Designing a Minibinder Against an AbiEii/AbiGii Toxin Family Protein

The target is a bacterial nucleotidyl transferase of the AbiEii/AbiGii toxin family.

Target sequence: MPKTNSYLDLVGLLSKDLESHGFRPTLVGGMALVLMGSPRVTNDFDFLVSLKDLLVDTVVEVLYKHGFQLISKFNEKREVLRTIDNPRIAAARLNMDKPASAYFYHPQTELKVDLLFDFPFPASEVAGRALEIKVKHYTFRVASRDDLIRMKEIAYSDRKSASDAQDLEFLKGTIK

Starting minibinder: SKQKKIASYLLYYLTIIMEVNKSKLSKKEKKKKLKKVIKELKKENIPGYNIDKLEEQFKKAIN

Folding the sequences together gives this model.
Amino acid sequence: MPKTNSYLDLVGLLSKDLESHGFRPTLVGGMALVLMGSPRVTNDFDFLVSLKDLLVDTVVEVLYKHGFQLISKFNEKREVLRTIDNPRIAAARLNMDKPASAYFYHPQTELKVDLLFDFPFPASEVAGRALEIKVKHYTFRVASRDDLIRMKEIAYSDRKSASDAQDLEFLKGTIK
Amino acid sequence: SKQKKIASYLLYYLTIIMEVNKSKLSKKEKKKKLKKVIKELKKENIPGYNIDKLEEQFKKAIN
Repeated sequence: MPKTNSYLDLVGLLSKDLESHGFRPTLVGGMALVLMGSPRVTNDFDFLVSLKDLLVDTVVEVLYKHGFQLISKFNEKREVLRTIDNPRIAAARLNMDKPASAYFYHPQTELKVDLLFDFPFPASEVAGRALEIKVKHYTFRVASRDDLIRMKEIAYSDRKSASDAQDLEFLKGTIK
Repeated sequence: SKQKKIASYLLYYLTIIMEVNKSKLSKKEKKKKLKKVIKELKKENIPGYNIDKLEEQFKKAIN
């Protein structure tokens, strides 16, 4: 019989495998904010990963092993329009473009995972300050409140969104 | 630690809520499952966490 919490198993196994390769994945973004107590909706998992001594090719191999594919195009409603089926083509795209982040899609569950490549801060440093939590038999790192503030301040300075302002207000404790 | 335990409970229940929200269930069935999950999360009596607001946000997000 299928399990009722397949998202936890999917992201937990992915995170474990990323960790075993030395990518030091740390939950950031919306999920990390919710885990800090922000009452907001999030639809994705955002992981900050270290590529310091590792190839993006290996990150891609891990993601594809777990059934994820690099998103190459969204439609205007931010729905996934196209993914790259071949992991070698996906790795070549990332090596050419060298983006700060990449979005991956799991077609069977529609789960999205965003990877931030040592952006905006070195992943190893954020991981070193992170809170470690256990859920079932999985271990996750969650970015510290201070690091989430620093990350959100950069995002807010770049795009000035109201949601970023609300997140900063929550993290700094003025509402709570 | 207490903070670690609270975050562990939140992550567990949030992954269930996310999966329910993306499922093929009707909007009515999604709301029913969400209410059950929120009720269980409320039993944890997490200090300072606004579970009512969280429930409100997820109800708005259900398709």

Every structure here is modeled, and every statement about binding is a prediction drawn from those models rather than a measurement.

The first step, L14Y, is expected to enhance affinity. In the binder's first helix, L14 packs only against target V34. Tyrosine also reaches target M31 and T42 and hydrogen bonds to the backbone of R40 and T42, although binder N50 loses touch with target P39. The broader contact plausibly explains the gain, and this variant becomes the working design.

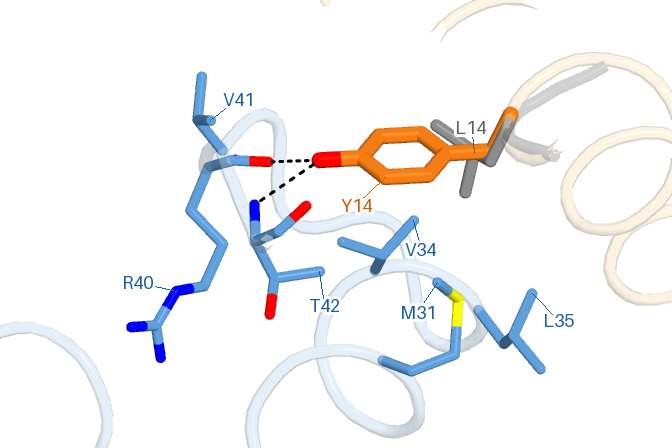
L14Y beside target M31, V34, R40 and T42, with the old side chain gray, the new one orange and target residues blue. Dashes in these pictures mark polar contacts in a single prediction; the discussion ignores those that don't recur across predictions.

Step 2, Y14T, leaves predicted affinity about the same. Threonine gives up the backbone hydrogen bonds but still packs against target M31 and V34, while binder M18 shifts toward target T42 and D44. The tyrosine's hydrogen bonds therefore seem dispensable. What both residues add over leucine is contact with M31, which may matter more. Y14 stays.

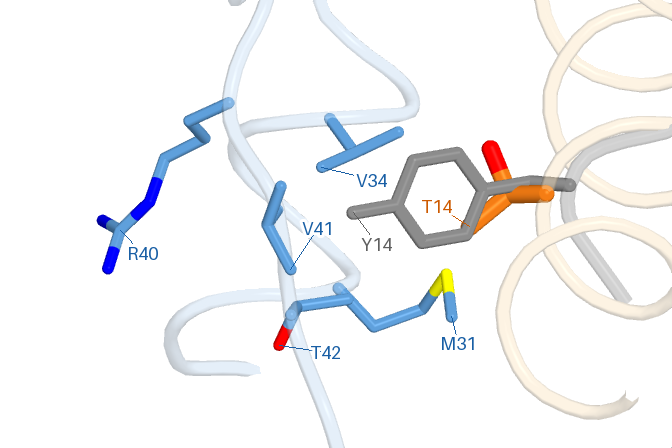
Y14T with target M31, V34, R40 and T42.

In step 3, the calculation is indifferent to K53M. Lysine and methionine at this position in the binder's third helix both lie against target P39, suggesting that the proline needs only a stretch of nonpolar chain, with or without a charged tip. K53 is retained.

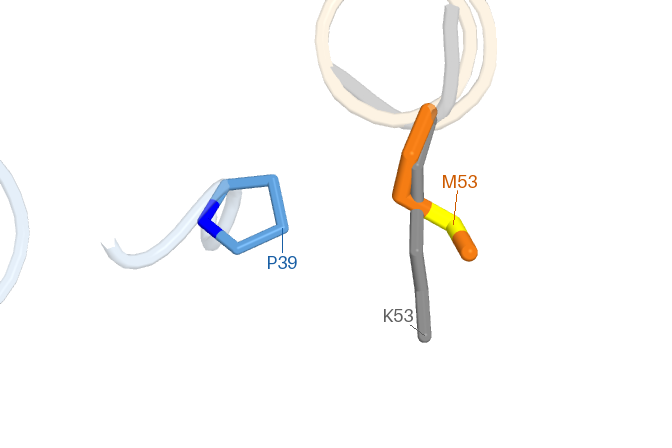
K53M next to target P39.

Step 4 makes the neighboring substitution L54N, which is expected to reduce affinity. Leucine rests on target P39, whereas asparagine only grazes G37, S38 and P39. Binder K53 and F58 lose their contacts with target P39 and V41, and Y14 loses its bond to target R40. A polar amide probably makes a poor partner for the proline ring and unsettles the helix. L54 remains.

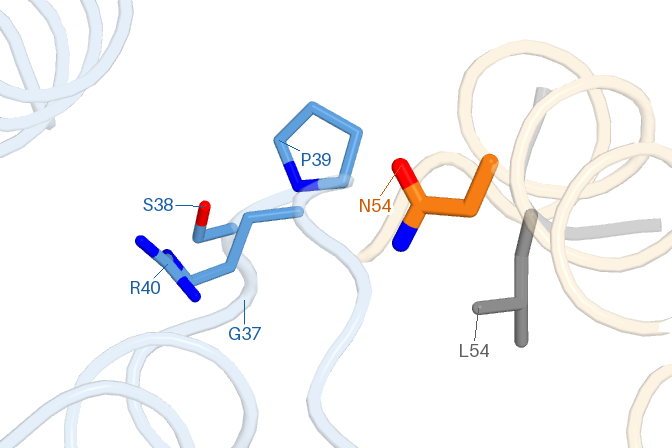
L54N beside target G37, S38, P39 and R40.

T15Y, in step 5, is strongly disfavored by the calculation. Binder T15 sits against target L8, and with tyrosine there the model cannot place the binder reliably. There are no new contacts to interpret, but a reasonable inference is that the ring is too large for the site. The working design keeps threonine.

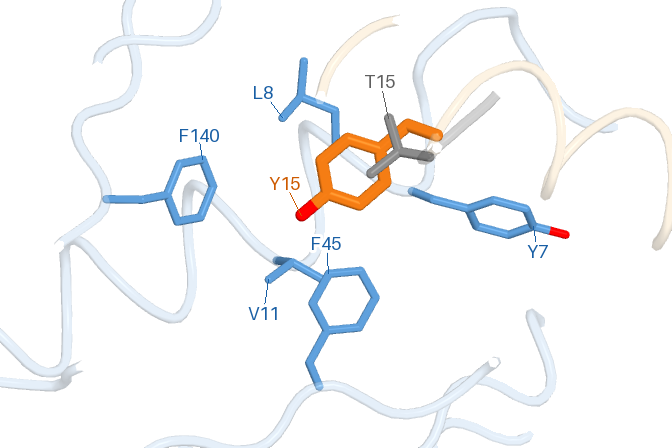
T15Y among target Y7, L8, F45 and F140.

Step 6 tries Q57E, with little effect on predicted affinity. Both side chains merely brush target P39 and V41, so the added charge appears to have little to act on. The substitution is not kept.

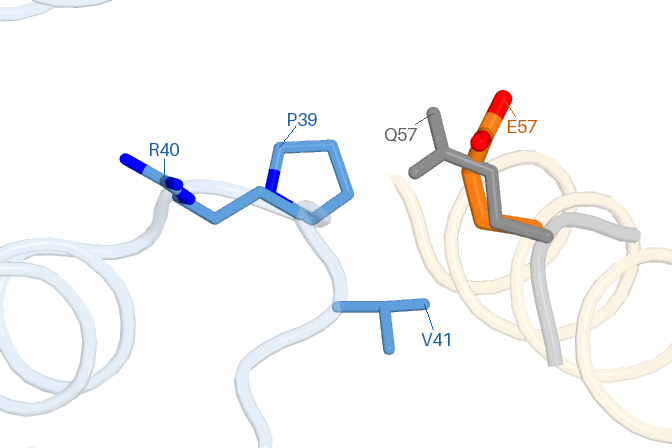
Q57E near target P39, R40 and V41.

With M18K, step 7 is expected to reduce affinity sharply. Binder M18 nestles among target Y7, M31, N43 and F45. Lysine keeps Y7 and forms a hydrogen bond to N43, but loses M31 and F45, and binder Y14 again loses its bond to target R40. The new hydrogen bond probably cannot pay for putting a charge in a largely hydrophobic site. M18 stays.

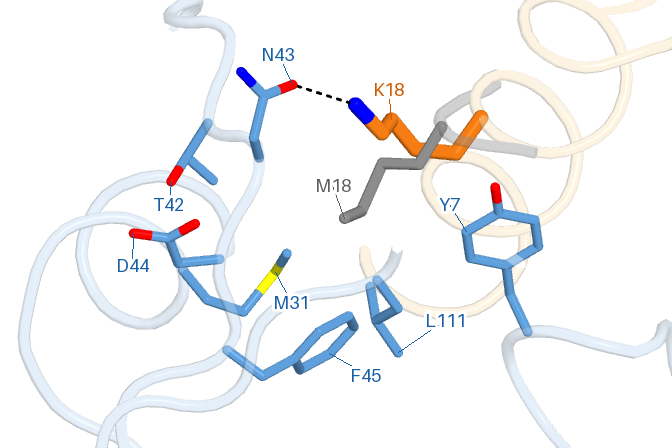
M18K with target Y7, M31, N43 and F45.

Step 8, T15V, is neither favored nor disfavored. Valine has nearly the shape of threonine, keeps the contact with target L8 and adds one with Y7. Binder E19 moves its backbone hydrogen bond from target S6 to Y7. Taken with T15Y, this suggests that size matters more at position 15 than the hydroxyl does. The working design is unchanged.

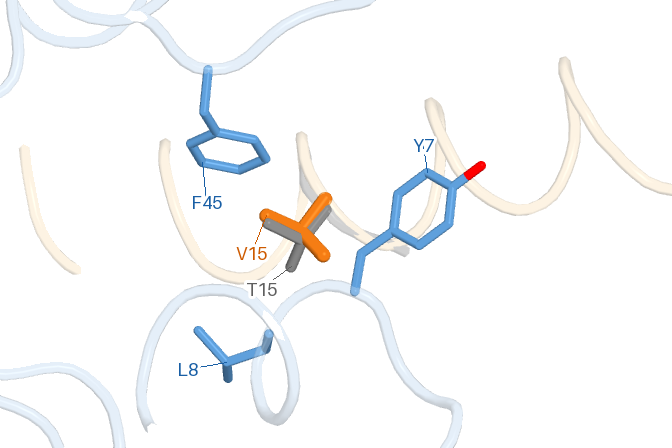
T15V against target Y7, L8 and F45.

The calculation strongly disfavors M18Y+K22M+Y49R in step 9. Binder Y18 touches target Y7, N43 and L111 but no longer M31 or F45. Binder M22 removes a like-charge approach to target K112, and R49 gains a hydrogen bond to the backbone of target M36, yet the salt bridge from binder K24 to target E110 disappears. The loss of M31 and F45 echoes M18K, though no single substitution can be blamed. None is carried forward.

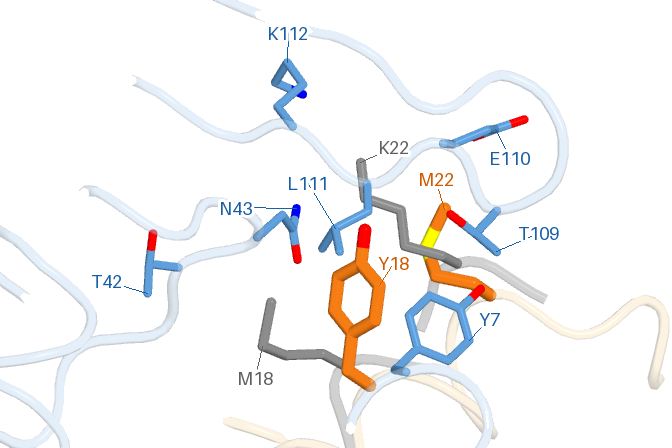
M18Y+K22M with target Y7, N43, E110, L111 and K112.

Step 10 combines K4Y+L11E+L54Q and is expected to reduce affinity greatly. No dependable bound arrangement emerges. In the working design, binder K4 lies against target L131 and I133, L54 covers target P39, and L11 is surrounded by target L8, L35, F45, V135 and F140. Any of the substitutions could contribute, and all are discarded.

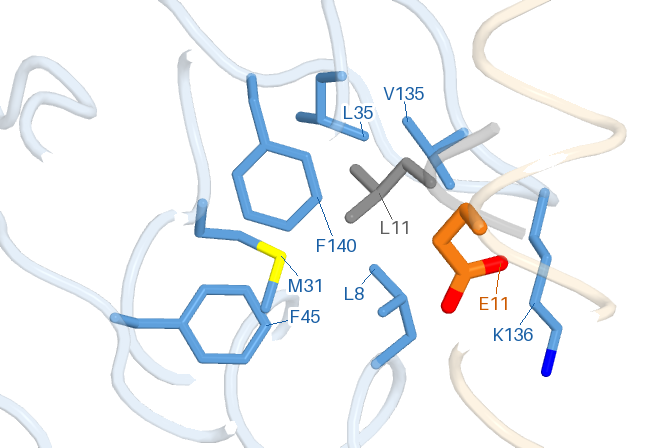
L11E among target L8, L35, F45, V135 and F140.

For Q3E+S8A+Q57E, step 11, the prediction hardly moves. Binder E3 packs on target L131 as glutamine does, and position 57 stays peripheral. Binder A8 cannot make serine's hydrogen bond to the backbone of target K134, so that bond seems inessential, unless another substitution compensates. The set is not adopted.

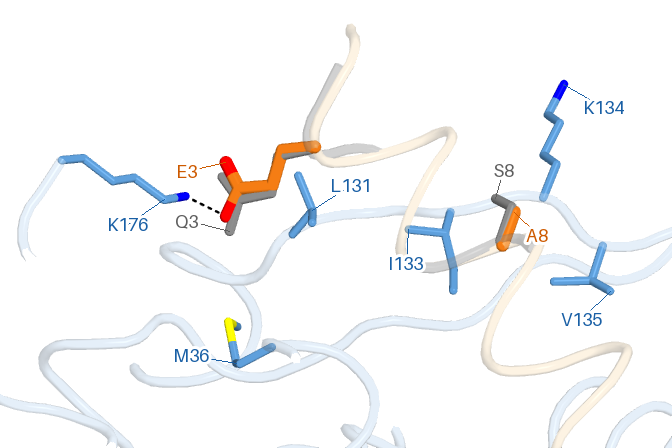
Q3E+S8A near target L131, I133, K134 and V135.

K22W in step 12 is heavily disfavored. Binder K22 packs against target Y7 and N43 despite lying near the positive K112. Tryptophan removes that repulsion but finds no lasting contact, and binder E19 loses its bond to target S6. New contacts from binder S23 to target E110 and from A61 to target V41 do not compensate. The slender lysine chain probably fits where a bulky ring cannot, and it stays.

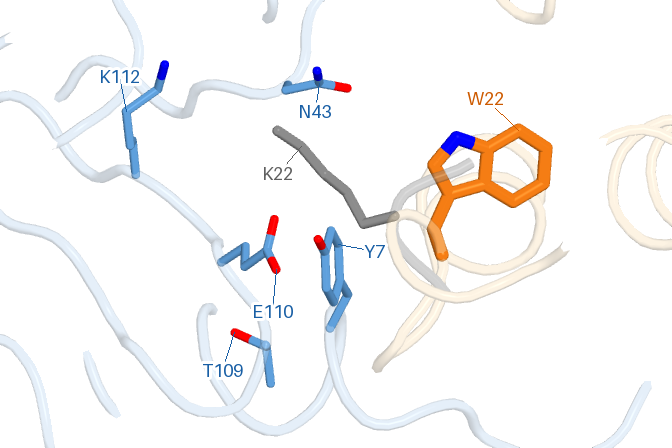
K22W near target Y7, N43, E110 and K112.

Step 13 takes L11E alone, and a large drop in affinity is expected. Again the binder has no reliable placement. This substitution is thus enough to produce an outcome like that of step 10, most likely because it puts a carboxylate in the hydrophobic pocket around target L35, F45 and F140. L11 is retained.

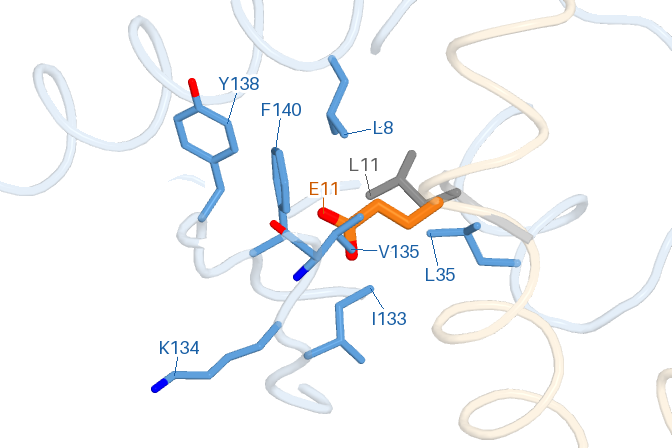
L11E laid onto the earlier design's pose, with target L8, L35, V135 and F140.

In step 14, I16Q is favored by the calculation. Neither isoleucine nor glutamine at this binder position touches the target consistently. Binder E19 gains a hydrogen bond to the backbone of target Y7, but that bond also appears with T15V, without benefit. The contacts do not explain the improvement, though a polar residue may simply suit the position. Q16 joins the working design.

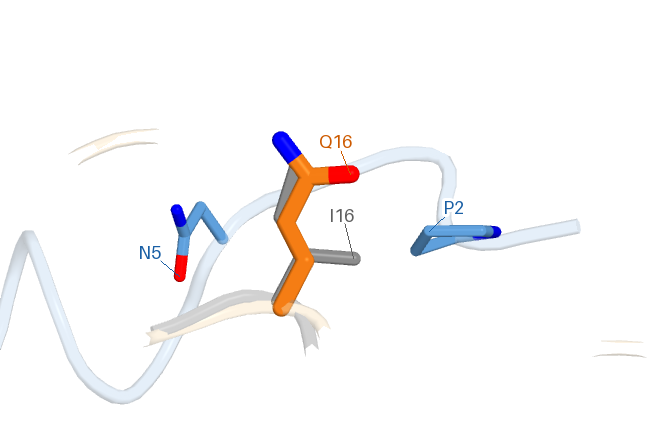
I16Q with target P2 and N5.

Step 15, Y9K+L54A+F58Y, is expected to enhance affinity. Binder position 9 has no stable target contact before or after, and A54 still packs on target P39. Binder Y58 keeps phenylalanine's contact with target V41, adds P39 and hydrogen bonds to the backbone of R40. Meanwhile binder Y14 loses its own bond to R40, and Y12 leaves target K136. The small alanine may make room for the tyrosine, but credit cannot be divided. All three enter the working design.

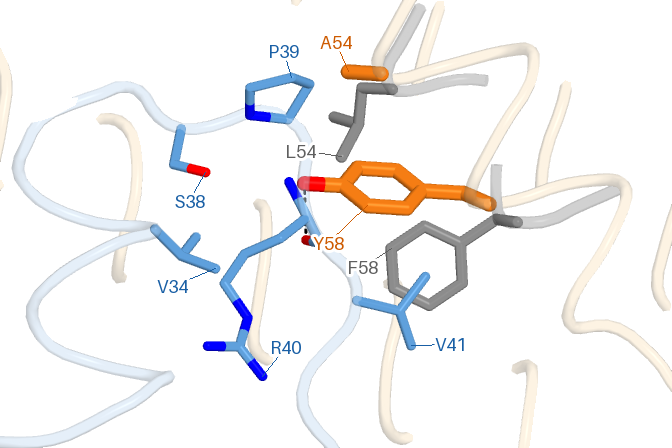
L54A+F58Y beside target S38, P39, R40 and V41.

L10M+A54L+Q57E, in step 16, is disfavored by the calculation. Binder L10 packs against target L35, whereas methionine only skims V34 and L35. Binder L54 still contacts target P39, but Y58 loses both P39 and its bond to R40, which returns to Y14. This fits the idea that leucine crowds Y58, although L10M may also cost something. Q57E, neutral earlier and still peripheral, is a less likely cause. The substitutions are dropped.

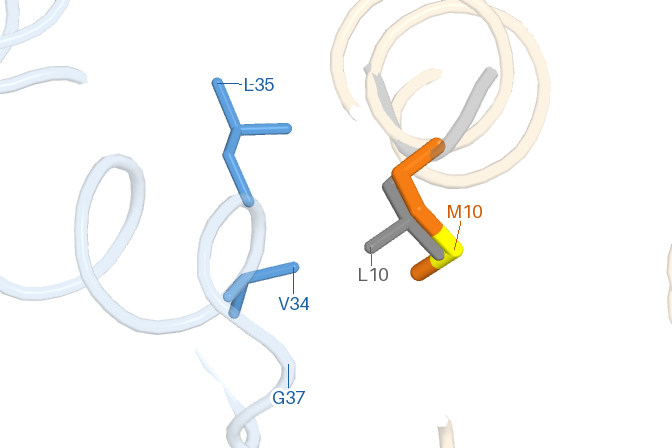
L10M near target V34, L35 and G37.

The best design overall is the one from step 15, carrying Y9K+L14Y+I16Q+L54A+F58Y. Its interface is modeled with confidence, and its predicted affinity is far above that of the starting design.

Final sequence: SKQKKIASKLLYYYTQIMEVNKSKLSKKEKKKKLKKVIKELKKENIPGYNIDKAEEQYKKAIN

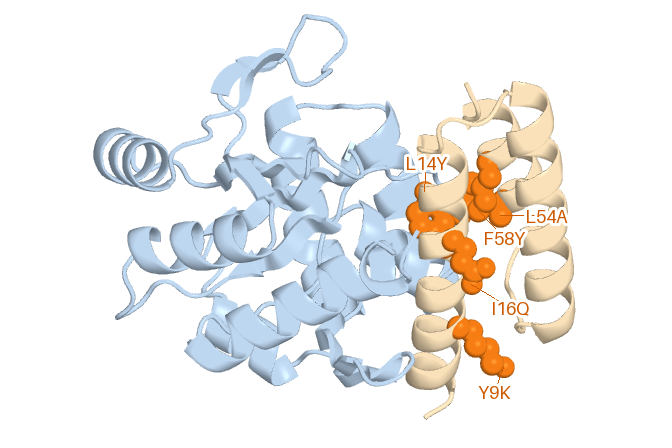
The final complex, with the target pale blue, the binder pale orange and side chains that differ from the start shown as orange spheres.

For this target, the predictions favor a first helix with closely fitted hydrophobic anchors: binder L11 in the pocket of target L35, F45, V135 and F140, and binder M18 against target Y7, M31 and F45. Binder position 14 does well with tyrosine or threonine touching target M31 and V34, position 15 with a small threonine or valine, and position 22 with lysine along target Y7. Glutamine is preferred to isoleucine at position 16, for unclear reasons.

On the third helix, the predictions favor nonpolar contact with target P39, in the best design from binder A54 paired with a Y58 that also reaches the backbone of target R40. Binder positions 53 and 57 tolerate the changes tried. The things to avoid are charge at binder positions 11 and 18, bulky rings at 15 and 22, and a polar amide at 54.